# Designing a nanobody against PqqD

PqqD is a small bacterial protein that helps make the coenzyme PQQ.

Target sequence: MPTSNQEVLSIVFRILEGLEYEVSPEGIVTILEKQEHKVQKFFRRLRFNIPKYKRISLDEYGSYIFLQIDGMKTVKDIGEKLEAKYGDKAQPLYERLLLFLNHIEVNCHYIEKINF

Starting nanobody: QVQLVESGGGLVQAGGSLRLSCAASGRTSSIYMMGWFRQAPGKEREFVAAISWSSGRTYYADSVKGRFTISRDNAKNTVYLQMNSLKPEDTAVYYCAANDGFFGIVQDERFYDYWGQGTQVTVSS

Structure prediction before any mutation:
């Protein structure tokens, strides 16, 4: 578990295996969350037309960050790319980046840390 | 601090139109995203539409695409929701929401830091 700024910046994430998503021509990521709870699957069979997916759009910055997650780039590497692309518009850069990454890891379960 | 005030709600017949406005005041220079959510009685609040303040990029729930248009007037710090071809199922309290620089998920209520009081839209058949 990271406990310092240096340790946090060295973290590498990967996108969870099996996560489905689309990328628009403009680079906007939409996550396709399956509605696979046992109750939902049961009612889907009975009702025939219950949607299988919930569509979740990331904003422009979140989409760019998500697309940089490749199992090789550290948080620091992603931050440098974000700064190069957006400059001052991304500030305060690492605070926002870390909050976003923590949210999509811990609350959404879209990504996970890679332990080396 | 950002304050959001909605206006333009009311009663309209099915097939009709309404335009909602949301005026932002206070520290508006920090706003990244503004949008609309709605809540019908007995239902969870749901995403309707959002617009990026800097890029102008728009986002819509599938249920409103082609019928609703979100727009902004940066000089007035105001966003608009033009609602056309209204249906009874569009009946809800509509809330304006704003995010002040947090990267995130457009449809997620937790993405938005500031909320208006809501304006009622009622669509009669």
């Amino acid at each position: 578990m990271p406990t310092s700024n240096q340790e946090v910046l060295s973290i590498v994430f990967r996108i969870l295996e099996g996560l489905e998503y689309e990328v628009s021509p403009e680079g906007i990521v939409t996550i396709l969350e399956k509605q696979e709870h046992k109750v939902q699957k049961f009612f889907r069979r009975l009702r025939f037309n219950i949607p299988k997916y919930k569509r979740i759009s990331l904003d422009e910055y979140g989409s760019y960050i998500f697309l940089q997650i490749d199992g090789m780039k550290t948080v620091k590497d992603i931050g440098e790319k974000l700064e190069a692309k957006y400059g001052d518009k991304a500030q305060p850069l690492y605070e926002r980046l870390l909050l976003f990454l923590n949210h999509i890891e811990v609350n959404c379960h879209y990504i996970e840390k890679i332990n080396f | 601090q950002v304050q959001l005030v909605e206006s333009g709600g009311g009663l309209v017949q099915a097939g009709g139109s309404l335009r909602l406005s949301c005026a932002a005041s206070g520290r508006t220079s920090s706003i990244y995203m503004m949008g609309w959510f709605r809540q019908a009685p007995g239902k969870e609040r749901e995403f309707v539409a959002a617009i990026s303040w800097s890029s102008g990029r728009t986002y819509y729930a599938d249920s409103v695409k082609g019928r609703f248009t979100i727009s902004r007037d940066n000089a007035k710090n105001t966003v608009y929701l033009q609602m056309n071809s209204l249906k009874p199922e569009d009946t809800a309290v509509y809330y304006c929401a704003a995010n002040d620089g947090f990267f995130g998920i457009v449809q997620d209520e937790r993405f938005y830091d500031y909320w208006g009081q809501g304006t009622q839209v009622t669509v009669s058949s």

The site spans the target's strand residues I28 and R55 to S57, loop residues including E26, L58 and D59, and helical residues including E60, Y61, K89, R96, F100 and H103. Numbering runs sequentially along each chain, without an antibody scheme.

All structures and binding outcomes here are computed predictions, with no experimental support. Each variant alters the nanobody and is compared with the baseline, the best design so far. Substitutions carry forward only where stated.

## S54->I

S54, in CDR2, has no steady target contact. Is isoleucine likely to gain or lose affinity?

Prediction: Likely neither. I54 only grazes target K89, apparently too little to matter.

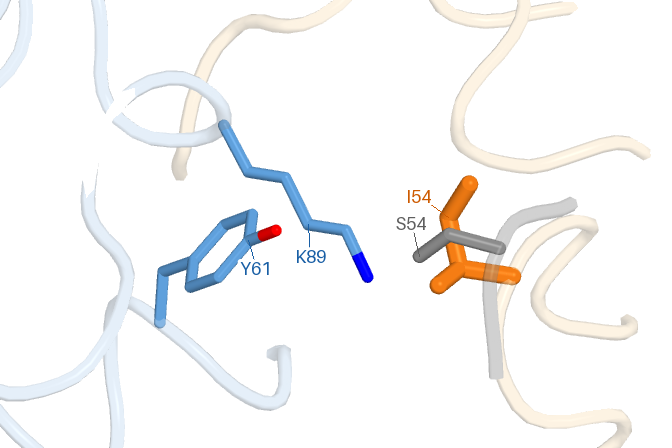
S54->I with target Y61 and K89, showing the old side chain in gray, the new in orange and target residues in blue. Dashes in these pictures mark polar contacts in a single prediction; some don't hold up in repeat predictions, and the text doesn't count them.

## I105->D

I105, in CDR3, rests against target I56 and L58. Before ordering this variant, should we expect it to hurt binding?

Prediction: Yes, binding suffers greatly. No reliable pose emerges. Burying a charge against hydrophobic side chains is probably costly.

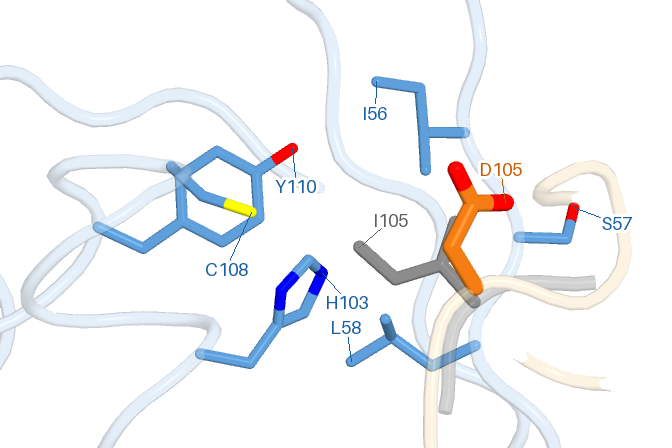
I105->D with target I56, S57 and L58.

## G104->E

G104, in CDR3, hydrogen-bonds through its backbone to target D59. Claim: glutamate improves predicted binding. Agree or disagree?

Prediction: Disagree; it binds worse. The pose is uncertain, but a side chain may crowd this close backbone contact.

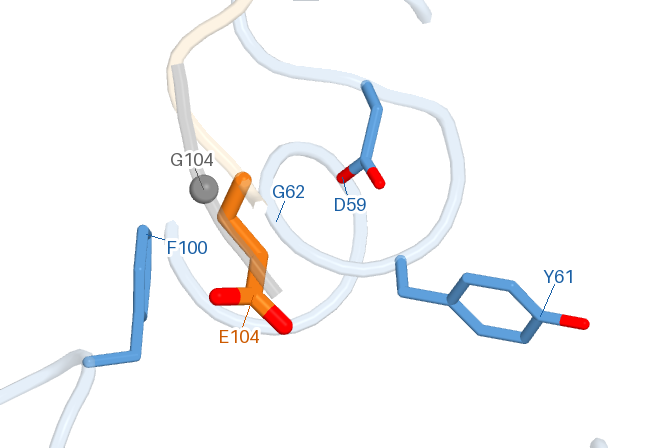
G104->E with target D59, Y61 and F100.

## Y32->H

Y32, in CDR1, lies against target Y61. Would skipping this variant mean missing a better predicted binder?

Prediction: No, it binds about the same. H32 still meets Y61, suggesting that a smaller ring suffices here. Binder F102 gains contacts while G101 loses its bond to target R96.

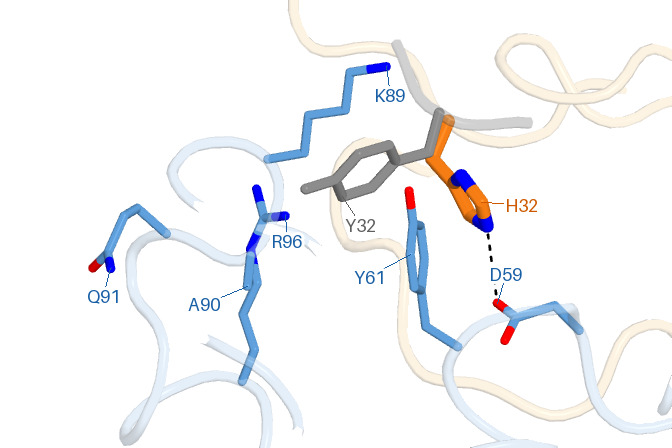
Y32->H with target D59 and Y61.

## G104->F, V106->N and R110->H

In CDR3, G104 and V106 pair backbones with target D59 and S57 respectively, while R110 brushes target H103 and N107. Is affinity likely to rise or fall?

Prediction: Likely to fall. The complex has no dependable pose. Bulk at 104 is a suspect, but no substitution is isolated.

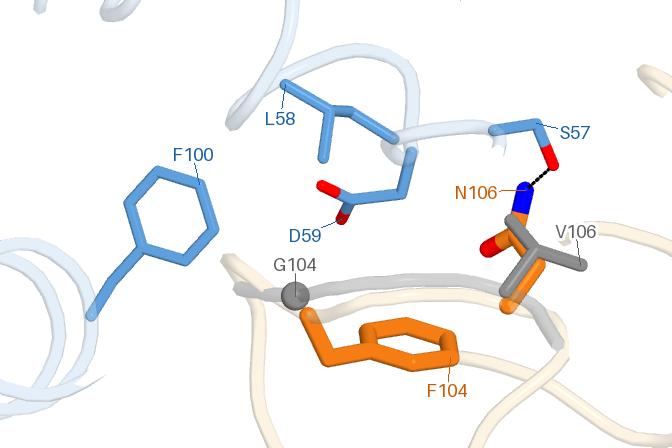
V106->N and G104->F with target S57, L58, D59 and F100.

## S54->D

This CDR2 serine lacks a lasting target contact. Should we expect aspartate to hurt binding?

Prediction: No, it helps, and S54->D joins the baseline. D54 only skims target Y61, which does not explain the gain. Attraction to nearby target K89 may contribute.

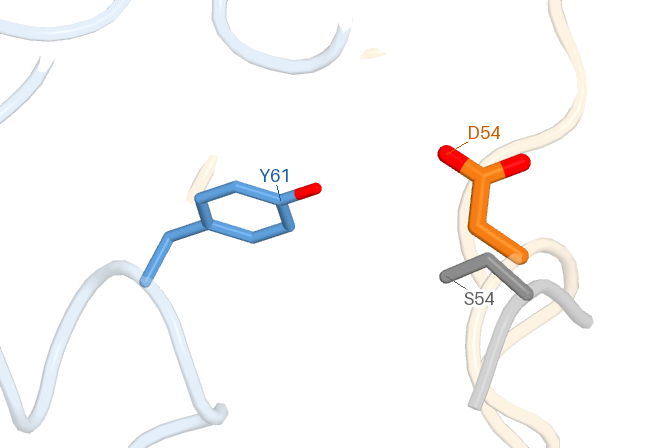
S54->D with target Y61.

## S55->T, F103->Y and D108->E

CDR2's S55 hydrogen-bonds to target E60. In CDR3, F103 nestles among target Y61, I65, L82, R96, L97 and F100, and D108 grazes target H103. Claim: this variant is a better predicted binder. Agree?

Prediction: Agree, it binds far better, and all three carry forward. T55 keeps the E60 bond, Y103 holds much of the pocket, and E108 hydrogen-bonds to H103, perhaps through its longer reach. Binder D54 gains a salt bridge to target K89, and R110 settles against H103. The credit cannot be divided.

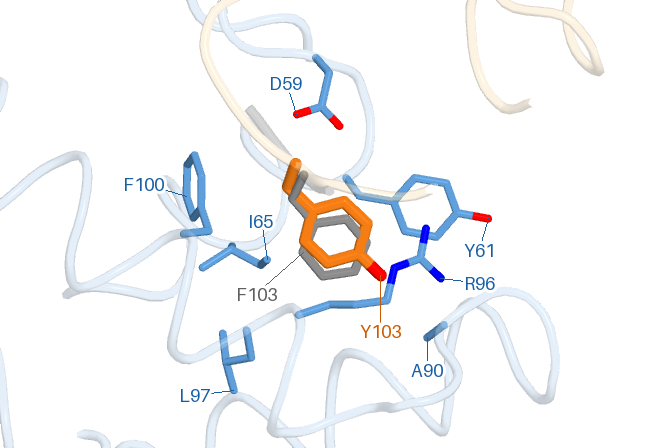
F103->Y with target D59, Y61, I65, R96 and F100.

## R57->I

R57, in CDR2, contacts target E26 and I28, forming a salt bridge with E26. Would dropping this variant mean missing a better predicted binder?

Prediction: Yes, it binds better, and R57->I enters the baseline. I57 touches target E26, I28 and E60, and binder Y59 also reaches I28. Compact hydrophobic packing seems worth more than the salt bridge.

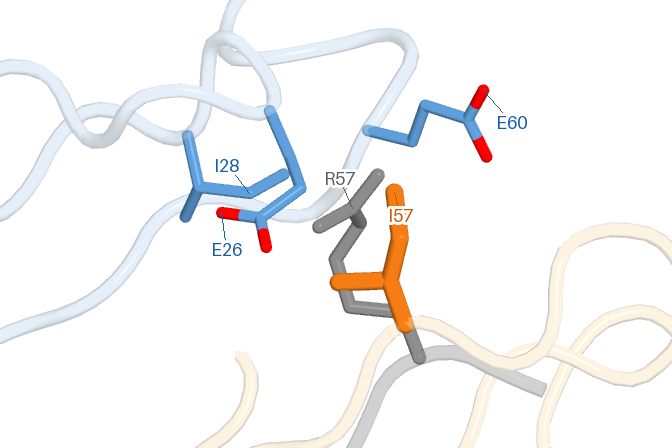
R57->I with target E26, I28 and E60.

## S52->H, I57->Y and G104->V

In CDR2, S52 brushes target E60 and I57 meets E26, I28 and E60. CDR3's G104 bonds to target D59. Is a gain or loss of affinity likely?

Prediction: A large loss. H52 and V104 press on D59, and Y57 hydrogen-bonds to target S24, but binder Y32, D54 and T55 lose polar contacts. The added bulk may shift the loops.

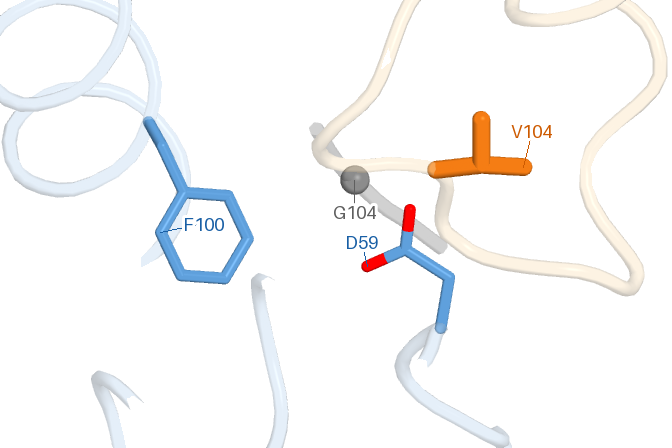
G104->V with target D59 and F100.

## I57->M, Y59->F and V106->S

In CDR2, I57 contacts target E26, I28 and E60, and Y59 contacts target I28 and S57. CDR3's V106 pairs with S57 and leans on target D59. Should we expect binding to suffer?

Prediction: Yes, severely. M57 retains only I28, F59 trades I28 for D59, and S106 keeps the backbone pairing but leaves D59. Thinner packing may be responsible.

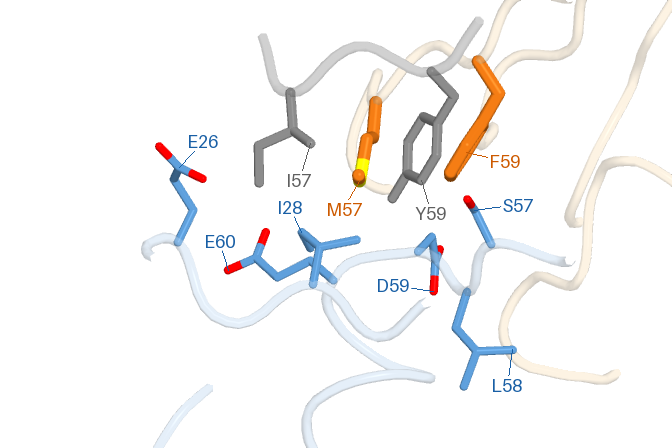
Y59->F and I57->M with target E26, I28, S57, D59 and E60.

## I57->S

CDR2's I57 sits against target E26, I28 and E60. Claim: serine improves predicted binding. Agree or disagree?

Prediction: Disagree; it binds worse. Serine makes no steady contact and is probably too small to cover this patch. Binder D54's salt bridge also disappears.

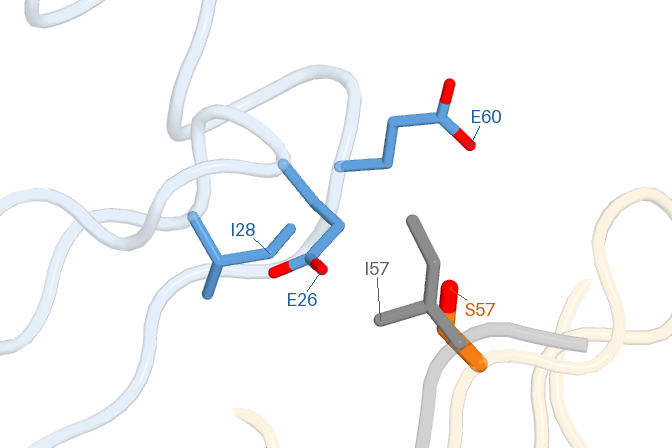
I57->S with target E26, I28 and E60.

## I57->L

Leucine replaces the same isoleucine, which covers target E26, I28 and E60. Would omitting it mean missing a better predicted binder?

Prediction: No, it binds about equally. L57 keeps all three contacts, so size and hydrophobicity seem to matter more than branching position.

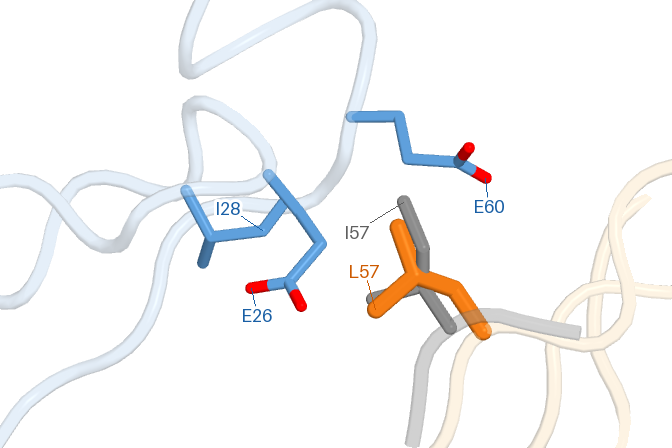
I57->L with target E26, I28 and E60.

## G101->P, F102->Y and Y103->F

In CDR3, G101's backbone bonds to target R96, F102 touches target L99, and Y103 lies among target Y61, I65, R96 and F100. Which way is affinity likely to move?

Prediction: It probably holds. P101 keeps the R96 bond, Y102 grazes target D59 and Y61, and F103 adds target L82, A90 and L97. Either ring seems acceptable at 103, though opposing effects could cancel.

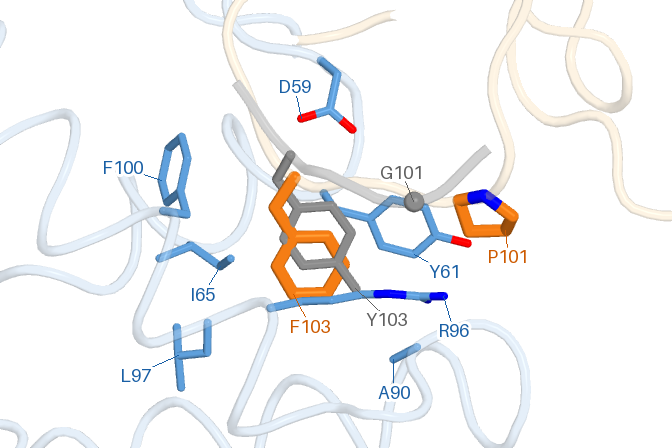
Y103->F and G101->P with target Y61, I65, A90, R96, L97 and F100.

## G104->L

CDR3's G104 meets target D59 through its backbone. Is leucine expected to hurt binding?

Prediction: Yes, greatly. L104 keeps those bonds and adds packing, but binder G101, F102 and E108 lose contacts with target R96, L99 and H103 respectively. Accommodating the side chain probably displaces the loop.

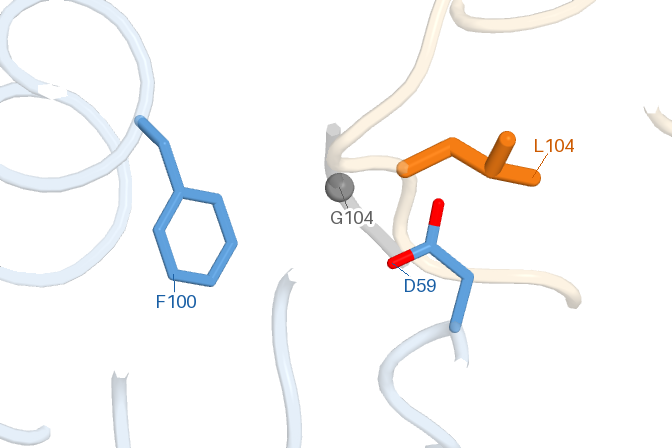
G104->L with target D59 and F100.

## G101->M, Y103->I and V106->Q

In CDR3, G101 bonds to target R96, Y103 occupies the pocket beside target Y61, and V106 pairs with target S57. Claim: predicted binding improves. Agree?

Prediction: Disagree; it binds far worse. M101 touches target P92 and R96, I103 keeps no pocket packing, and Q106 trades backbone pairing for side-chain bonds. The vacated pocket is a plausible cause, though not isolated.

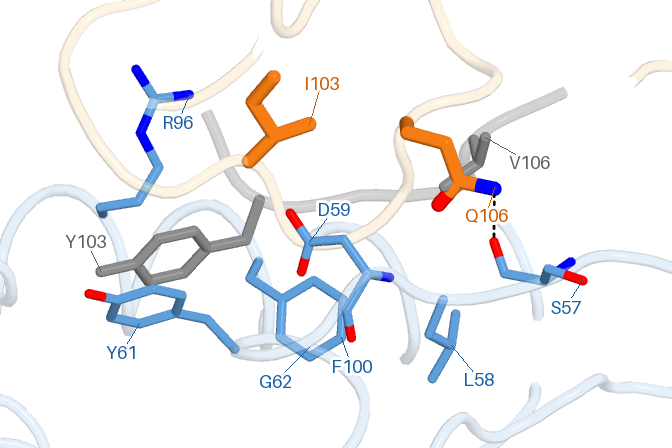
Y103->I and V106->Q with target S57, D59, Y61, R96 and F100.

## Y32->V, S52->K and Y103->W

CDR1's Y32 now bonds to target D59, E60 and Y61. CDR2's S52 grazes E60, and CDR3's Y103 fills the pocket. Would leaving this variant out forfeit a better predicted binder?

Prediction: No, binding declines sharply. K52 forms a salt bridge with E60 and W103 occupies the pocket, but V32 loses steady contact, and binder D54 and T55 lose their bonds. These losses may outweigh the additions.

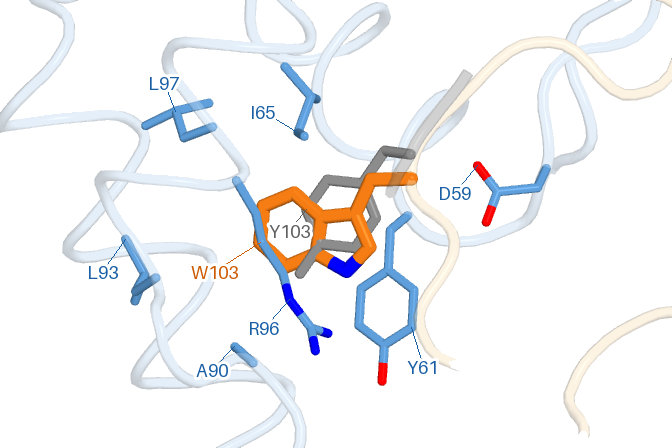
Y103->W with target Y61, I65, A90, R96 and L97.

## G104->N

CDR3's G104 holds target D59 by backbone alone. Is asparagine likely to gain or lose affinity?

Prediction: Likely to lose a great deal. N104 adds a hydrogen bond to D59, yet binder Y32 and G101 lose bonds they had. Even a modest polar side chain seems to disturb the fit.

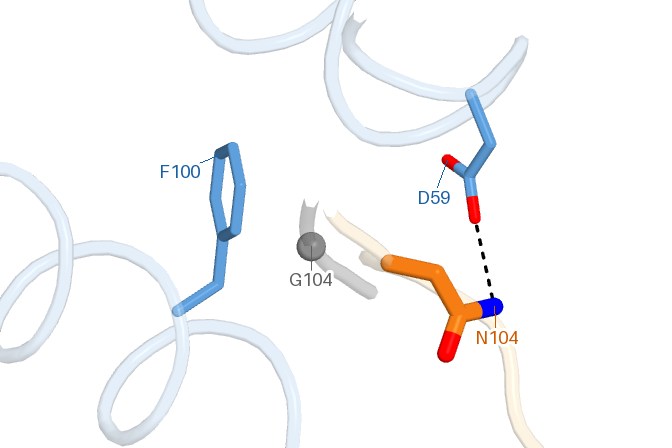
G104->N with target D59 and F100.

## What this target wants

The best design carries S54->D, S55->T, R57->I, F103->Y and D108->E. It is predicted to bind far better than the start, with a confidently modelled interface.

Final nanobody: QVQLVESGGGLVQAGGSLRLSCAASGRTSSIYMMGWFRQAPGKEREFVAAISWDTGITYYADSVKGRFTISRDNAKNTVYLQMNSLKPEDTAVYYCAANDGFYGIVQEERFYDYWGQGTQVTVSS

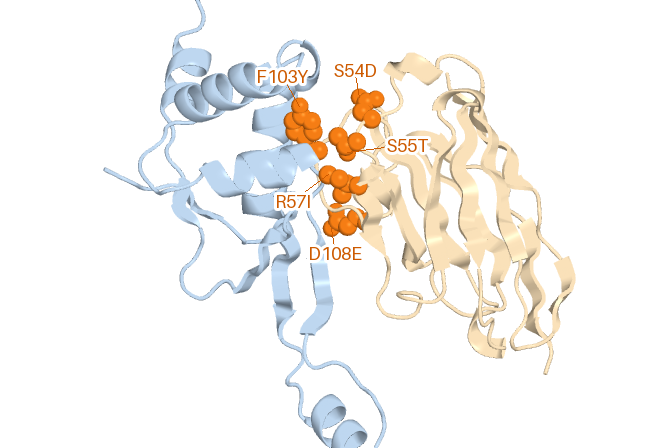
The final complex, with the target pale blue, the binder pale orange and side chains that differ from the start as orange spheres.

The predictions favor a CDR3 that runs along target I56 to D59, with hydrophobic I105 against I56, V106 pairing backbones with S57, and glycine at 104. They also favor tyrosine or phenylalanine at binder position 103, in the pocket lined by target Y61, I65, R96 and F100.

Around this core, they favor isoleucine or leucine at binder 57 over target I28, aspartate at 54 near target K89, and a ring at 32 against target Y61. Binder T55 and E108 bond to target E60 and H103, though their separate value is untested.

The models argue against a side chain at binder 104, a negative charge at 105 and a small polar residue at 57. An added contact is no guarantee of better predicted binding, especially when neighboring contacts are lost.